# Fitting a nanobody to an anti-sigma factor antagonist

The target is an anti-sigma factor antagonist from Mycobacteriales. The site is a mostly helical surface mixing nonpolar, polar and charged side chains.

Target sequence: MTIDNAQPSSLVVLVTRKGSTTVVSVRGVVDLQTAPQLTESIDAVLAENVPTTLIVDLTDVSFLASVGMTVLIEVSRRVADTANFAVVADGPSTKRPMTLMGIDQMITVYTDLDAALAAVPSSGE

Starting nanobody: EVQLLESGGGEVQPGGSLRLSCAASGFTFSDYSISWYRQAPGKQREWVSIIFPSGGTLYAESVKGRFTISRDNAKNTLYLQMSSLRAEDTAVYYCARFGGGGGSASGGGFDGYWGQGTLVTVKP

Structure prediction before any mutation:
């Protein structure tokens, strides 16, 4: 264990598909070091199959820097004509900085995954 | 050294127009998203508009149809064309570099770069 670095920046991205909805679950820290990994993970999802609804779930993100907010805004714009896009964020590490910077005026943000999933049309897949 | 310097503010009558500029230096301007924010006296800072490296734009609902953000990458300058101005548009307007550099954001808050601001006053 290093004396001065007990928690290095790390990011885990898990992808779950549920019908025409894809949920990208993000865990850890989204900062300058990890934002490229988030971008690459989302790019891979979209290259494989563009879903009708794309949700990025930040529930397990412990820190969200402004560079991570830029990734989310750019994804939203990239899919604007092809998919519904939303972010799940709640709490002081994600929702509060997003609200302070007006991100919730740029993209749709829900406070929990169930709320985001309930907003998706569920019939006629 | 990253610097952002706003200009073009002033007094205007309701229904009038102003064009704000933000001169940028110290970074590769064309690589970054740049935003306008505003802060009225005694109120919280409010997002107004953003322009991306691609040239795409987004606007707050309160300014859609009245304000136009643009950039001139050859001049390293961001613009905000404001029209149909209203009393509620009275504020100090700031440009901010969004995303990228600025190091760790440990401790929370916005970790981008801000200008000094330019005052827009819409007379009652």
């Amino acid at each position: 264990m290093t004396i001065d670095n007990a928690q290095p920046s790390s990011l885990v991205v898990l992808v779950t598909r549920k019908g025409s909805t894809t949920v990208v679950s993000v865990r850890g820290v989204v900062d300058l070091q990890t934002a490229p990994q988030l971008t690459e993970s989302i790019d891979a999802v979209l290259a494989e199959n563009v879903p009708t609804t794309l949700i990025v779930d930040l529930t397990d993100v412990s820190f969200l820097a402004s560079v991570g907010m830029t990734v989310l805004i750019e994804v939203s714009r990239r899919v604007a004509d092809t998919a519904n896009f939303a972010v799940v964020a709640d709490g002081p590490s994600t929702k509060r900085p997003m609200t302070l910077m007006g991100i919730d005026q740029m993209i749709t943000v829900y406070t929990d995954l169930d709320a985001a999933l309930a907003a998706v049309p569920s019939s006629g897949e | 050294e990253v610097q952002l310097l706003e200009s073009g503010g002033g007094e205007v009558q309701p229904g009038g127009s102003l064009r704000l500029s933000c001169a940028a230096s110290g970074f590769t301007f064309s690589d970054y998203s740049i935003s306008w924010y505003r802060q009225a006296p005694g109120k919280q800072r409010e997002w107004v508009s953003i322009i991306f490296p691609s040239g795409g734009t987004l606007y707050a609902e309160s300014v859609k149809g009245r304000f136009t953000i643009s950039r001139d990458n050859a001049k390293n300058t961001l613009y905000l064309q404001m029209s149909s101005l209203r009393a509620e548009d009275t504020a100090v307007y700031y440009c901010a570099r969004f995303g990228g550099g600025g190091g760790s954001a440990s401790g929370g808050g916005f970790d981008g770069y801000w200008g000094q601001g330019t005052l827009v006053t819409v007379k009652p």

Every structure and outcome here is computed, and none has been confirmed by experiment. Numbering is sequential along each chain, without an antibody scheme.

At the start, binder Tyr37, Phe98, Phe110 and Trp114 surround target Met101, while binder Trp47 lies against target Gln105 and Met106. Each mutant edits the incumbent, the best nanobody so far, and is compared with it.

## p.Ser33Leu/p.Ser54Asp/p.Gly56Ser

In CDR1, Ser33 grazes target Thr70 and Glu74; in CDR2, Ser54 and Gly56 skim target Arg77. Do these edits make a weaker binder?

No, a stronger one is predicted, and it becomes the incumbent. Leu33 rests on target Thr70, while Asp54 forms a salt bridge and Ser56 a hydrogen bond with target Arg77. Pairing that positive charge plausibly helps, though no edit is isolated.

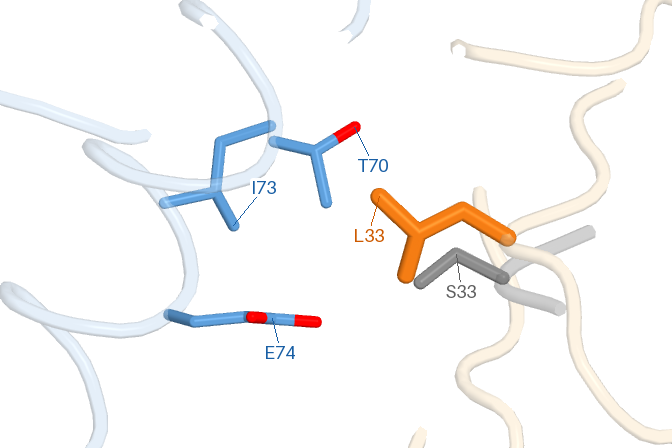
The p.Ser33Leu edit, old side chain gray and new orange, with target Thr70, Ile73 and Glu74 in blue. Dashes in these pictures mark polar contacts in a single prediction; some don't hold up in repeat predictions, and the text doesn't count them.

## p.Ala105Phe/p.Gly108Val/p.Asp111Phe

In CDR3, Ala105 brushes target Phe63, Gly108 brushes target Pro92 and Ser93, and Asp111 hydrogen-bonds to target Ser66. Good or bad for binding?

Bad, by prediction. The pose moves, with Phe105 on target Phe63 and Phe111 on target Pro97, Leu100 and Met101, while Val108 finds no steady partner. The added packing apparently cannot repay the lost hydrogen bonds and binder Phe110's departure from target Met101.

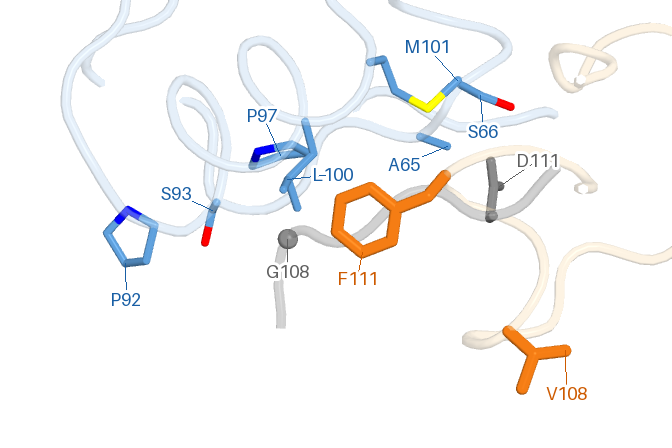
Edits p.Asp111Phe/p.Gly108Val with target Ser66, Pro92, Pro97 and Met101.

## p.Leu33Ser/p.Gly100Phe/p.Gly112Glu

Leu33 sits on target Thr70; in CDR3, Gly100 skims target Leu32 and Val67, and Gly112 target Ser66. Should we expect a boost?

No, expect a steep decline. The mutant cannot be placed reliably, so contacts offer no explanation. Crowding where the glycines were is one guess.

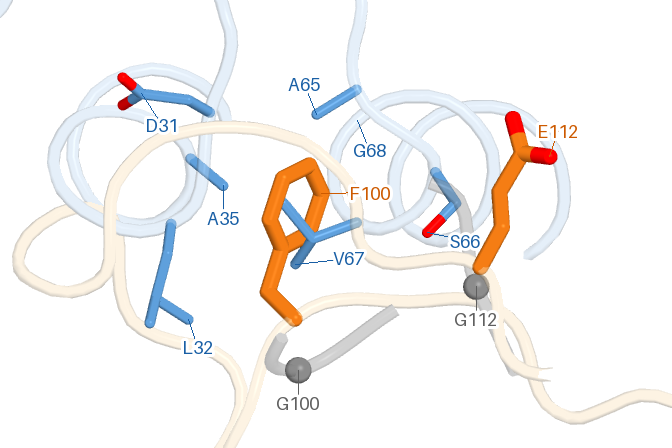
Edits p.Gly100Phe/p.Gly112Glu laid onto the incumbent's pose, with target Leu32, Ser66 and Val67.

## p.Gly99Pro/p.Gly101Leu/p.Phe110Gly

In CDR3, Gly99's backbone hydrogen-bonds to target Ser66, Gly101 grazes target Leu32, and Phe110 leans on target Met101. Can we order this mutant without fear of losing binding?

Yes, predicted binding roughly holds, though the incumbent stays. In a shifted pose, Pro99 meets target Ser66, Val67 and Thr70, and Leu101 target Thr70, Val71 and Glu74. Gly110's backbone bonds to target Ser66 as binder Asp111 lets go. Gains and losses may cancel.

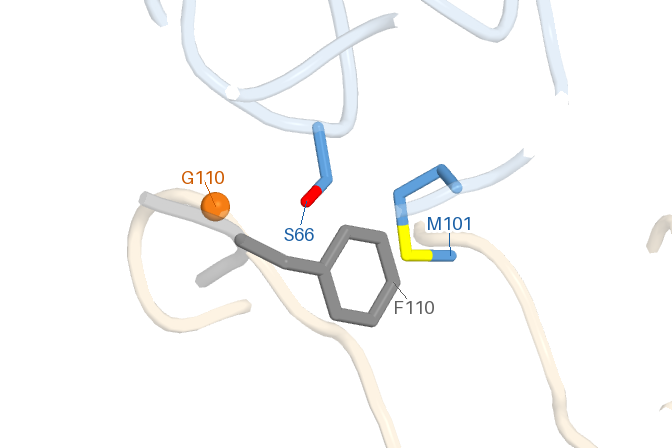
The p.Phe110Gly edit with target Ser66 and Met101.

## p.Gly100Ser/p.Gly102Phe/p.Ala105Ser

These CDR3 residues make only glancing contact, both glycines with target Leu32 and Ala105 with target Phe63. Are the edits positive, negative or null for affinity?

Negative, the prediction says. Phe102 reaches target Leu32 and Gln33, Ser100 stays peripheral, and Ser105 has no lasting contact. The contacts do not explain the decline.

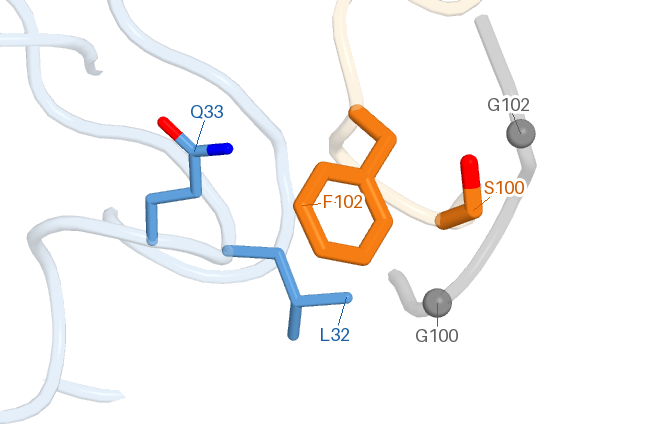
Edits p.Gly100Ser/p.Gly102Phe with target Leu32 and Gln33, the old binder laid onto the new pose.

## p.Leu58Lys/p.Gly99Pro/p.Gly112Val

Leu58 in CDR2 lies on target Met106, while Gly99 bonds to target Ser66 and Gly112 grazes it. Is this mutant a weaker binder?

No, it is predicted to be far stronger and becomes the incumbent. The pose shifts, Lys58 hydrogen-bonds to target Met106's backbone, and Val112 covers target Met101 as binder Phe110 moves to target Leu32. Pro99 nestles against target Ser66 and Val67, its backbone bonding to target Thr70. Proline may stiffen the loop while valine adds nonpolar contact, but the earlier proline mutant gained nothing, so credit stays with the combination.

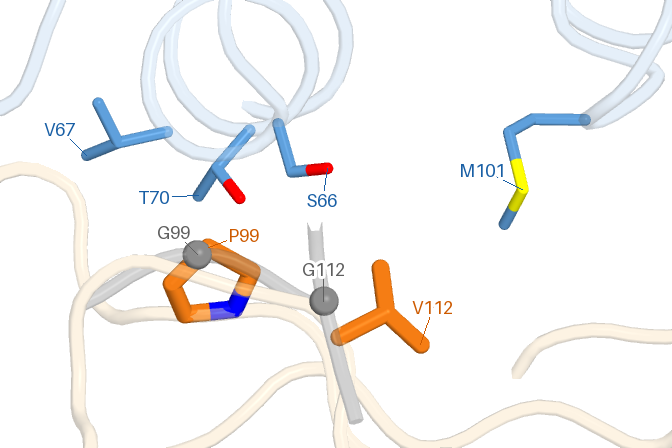
Edits p.Gly99Pro/p.Gly112Val with target Ser66, Val67, Thr70 and Met101.

## p.Ile50Val/p.Ser56Thr/p.Lys58Arg

In CDR2, Ile50 and Lys58 engage target Met106, and Ser56 bonds to target Arg77. Good or bad for binding?

Neither, as modelled, so the incumbent stays. Thr56 and Arg58 preserve the hydrogen bonds, Arg58 adds one to target Ser76, and the shorter Val50 hardly reaches target Met106. Similar chemistry seems to do similar work.

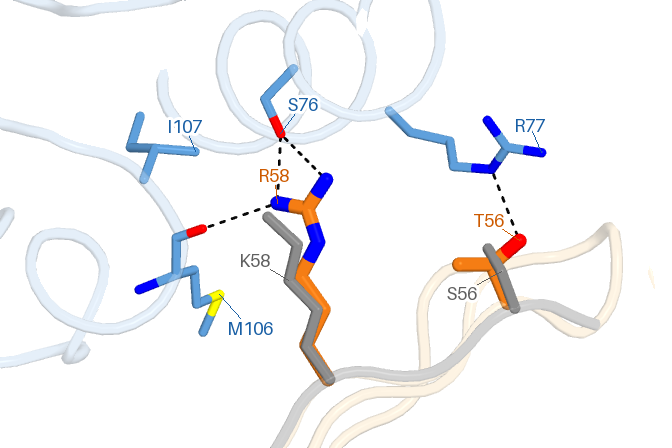
Edits p.Lys58Arg/p.Ser56Thr with target Ser76, Arg77 and Met106.

## p.Asp54Ala/p.Phe98Asp/p.Gly103Leu

Asp54 pairs with target Arg77; in CDR3, Phe98 contacts target Ile73, Met101 and Ile103, while Gly103 has no steady partner. Should we expect tighter binding?

No, expect a large drop. No dependable pose emerges. Removing a salt bridge and pushing a carboxylate toward a hydrophobic patch are both plausible causes.

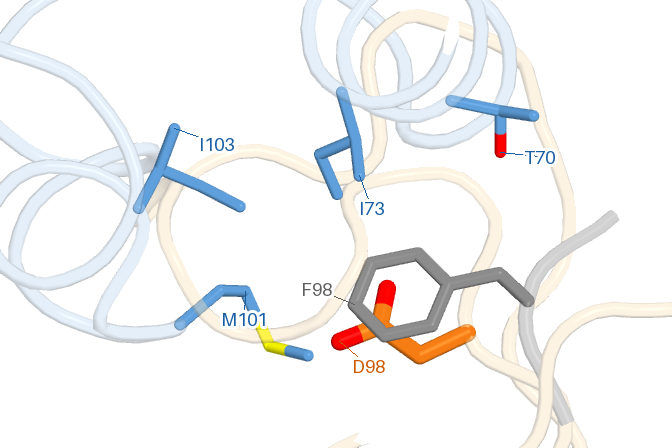
The p.Phe98Asp edit laid onto the incumbent's pose, with target Ile73, Met101 and Ile103.

## p.Leu33Gly/p.Ile50Val/p.Asp111Asn

Leu33 touches target Thr70 and Ile73, Ile50 touches target Met106, and Asp111 bonds to target Ser66. Is this safe to order?

No, predicted binding falls sharply, and the placement is uncertain. Val50 was tolerated before, so suspicion falls on the missing leucine side chain or the neutralized aspartate.

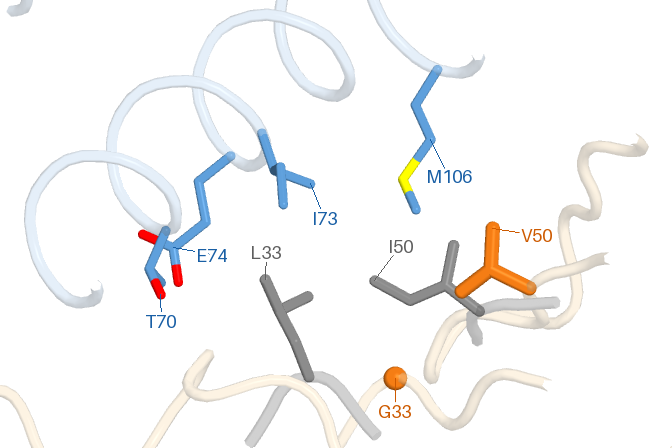
Edits p.Leu33Gly/p.Ile50Val with target Thr70, Ile73 and Met106.

## p.Asp54Thr/p.Pro99Gly/p.Val112Pro

Asp54 holds target Arg77, Pro99 sits on target Ser66 and Val67, and Val112 on target Met101. Positive, negative or null for affinity?

Strongly negative, as computed. Pro112 still meets target Met101 and Gly99 bonds to target Ser66 and Thr70, but Thr54 scarcely reaches target Arg77 and binder Ser56 releases it. Losing the charge pair and Pro99's packing probably contributes.

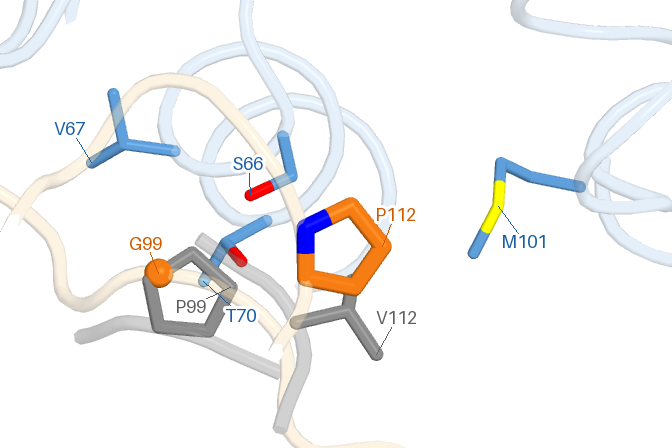
Edits p.Pro99Gly/p.Val112Pro with target Ser66, Val67, Thr70 and Met101.

## p.Phe52Gln/p.Asp54Glu/p.Gly101Val

Phe52 in CDR2 lies across target Ile73 and Arg77, Asp54 pairs with that arginine, and Gly101 lacks steady contact. Do these edits weaken the binder?

No, predicted binding is about unchanged, and the incumbent remains. Glu54 keeps the salt bridge, Gln52 bonds to target Ile73's backbone, and Val101 reaches target Ala35, Pro36 and Thr70. These contacts may offset binder Ser56's lost hydrogen bond.

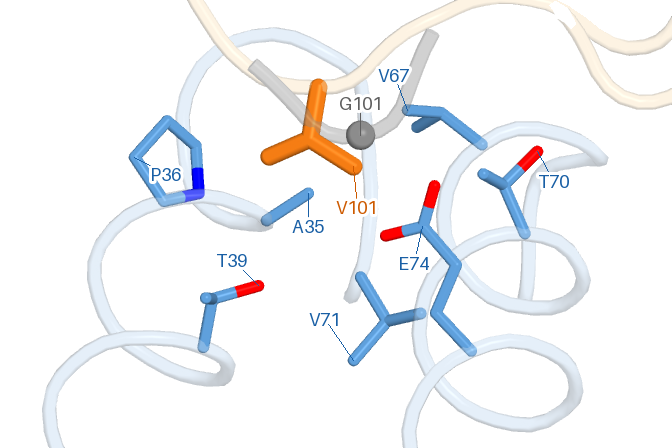
The p.Gly101Val edit with target Ala35, Pro36 and Thr70.

## p.Leu33His/p.Ile50Trp/p.Gly101Leu

Leu33 rests on target Thr70 and Ile73, Ile50 on target Met106, and Gly101 is unengaged. Are these larger side chains good or bad for binding?

Bad, in the prediction. His33 and Leu101 both meet target Thr70 and Glu74, and Trp50 spans target Ile73, Ile103 and Met106. However, binder Phe98 loses target Ile73 and binder Ser56 loses target Arg77, suggesting that bulk displaces useful contacts.

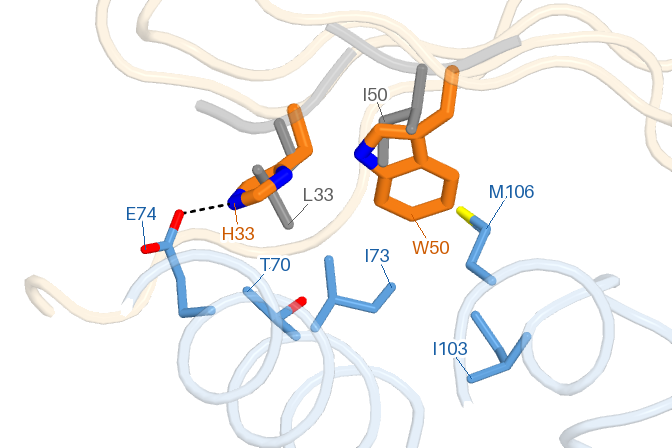
Edits p.Leu33His/p.Ile50Trp with target Thr70, Ile73, Glu74 and Met106.

## p.Ser56Gly/p.Pro99Asp/p.Gly101Lys

Ser56 bonds to target Arg77, Pro99 fits against target Ser66 and Val67, and Gly101 has no regular partner. Should we expect a gain?

No, expect a decline. Asp99 makes backbone bonds to target Ser66 and Thr70, but Gly56 only skims target Arg77 and Lys101 holds nothing. The pose shifts and binder Lys58 loses its hydrogen bond, so a looser CDR2 may be responsible.

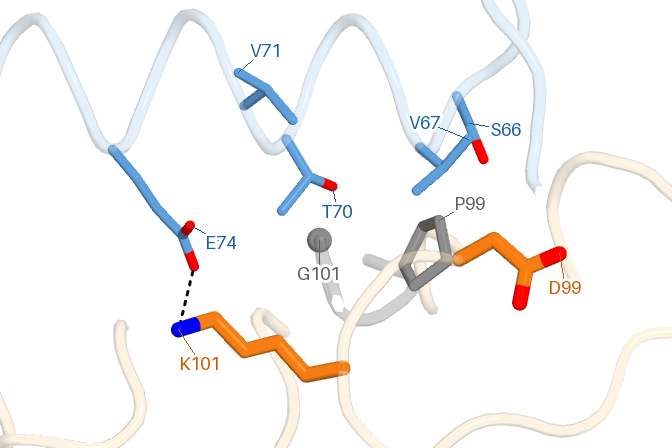
Edits p.Pro99Asp/p.Gly101Lys with target Ser66, Val67, Thr70 and Glu74.

## p.Phe52Gln/p.Lys58Val/p.Pro99Leu

Phe52 covers target Ile73 and Arg77, Lys58 bonds to target Met106, and Pro99 abuts target Ser66 and Val67. Can we order this without worry?

No, modelled binding drops greatly, leaving no trustworthy pose. Since Gln52 was tolerated earlier, the likelier causes are losing lysine's hydrogen bond or proline's backbone constraint.

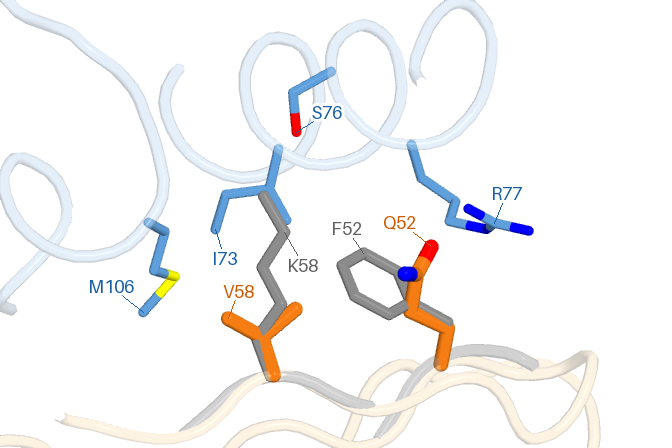
Edits p.Phe52Gln/p.Lys58Val laid onto the incumbent's pose, with target Ile73, Arg77 and Met106.

## p.Gly100Phe/p.Gly101Ile/p.Val112His

Gly100 brushes target Val67, Gly101 makes no stable contact, and Val112 presses on target Met101. Would you rate this positive, negative or null?

Strongly negative, by prediction. Phe100 makes little contact, Ile101 meets target Thr70 and Val71, and His112 bonds to target Ser66 while touching target Met101. Binder Phe98 loses that methionine and binder Ser56 loses target Arg77, perhaps because the larger residues disturb the fit.

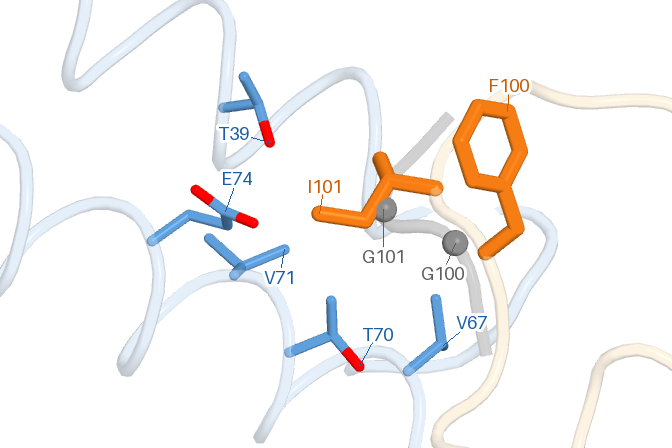
Edits p.Gly101Ile/p.Gly100Phe with target Val67, Thr70 and Val71.

## What the target wants

The best design carries p.Ser33Leu/p.Ser54Asp/p.Gly56Ser and p.Leu58Lys/p.Gly99Pro/p.Gly112Val. It is predicted to bind far better than the start, through a confidently modelled interface.

Final nanobody: EVQLLESGGGEVQPGGSLRLSCAASGFTFSDYLISWYRQAPGKQREWVSIIFPDGSTKYAESVKGRFTISRDNAKNTLYLQMSSLRAEDTAVYYCARFPGGGGSASGGGFDVYWGQGTLVTVKP

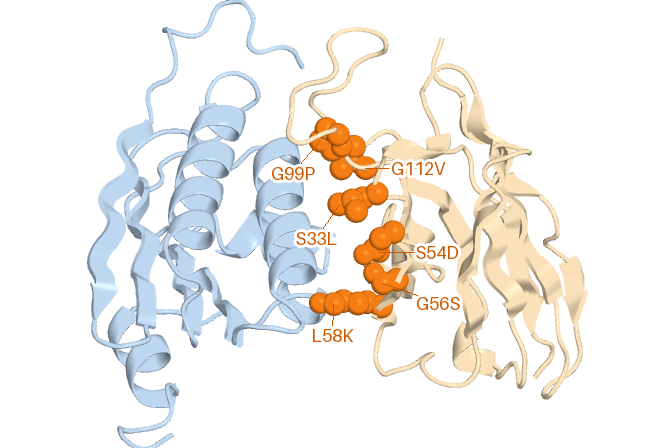
The final complex, target pale blue and binder pale orange, with side chains that differ from the start as orange spheres.

The predictions favor nonpolar cover for target Ile73, Met101, Ile103 and Met106. The binder supplies it through aromatic Tyr37, Trp47, Phe98 and Trp114 and aliphatic Leu33, Ile50 and Val112. Around that core, they favor an acid at binder position 54 and a small hydroxyl side chain at 56 for target Arg77, plus lysine or arginine at 58 for target Met106's backbone. Binder Pro99 and Asp111 engage the region around target Ser66.

Because edits come in groups, each preference is an inference. The predictions disfavor mutants that remove the acid at binder position 54, put charge at 98, shrink Leu33, replace Pro99, or place bulky rings at 50, 100 or 112, even where those rings add contacts.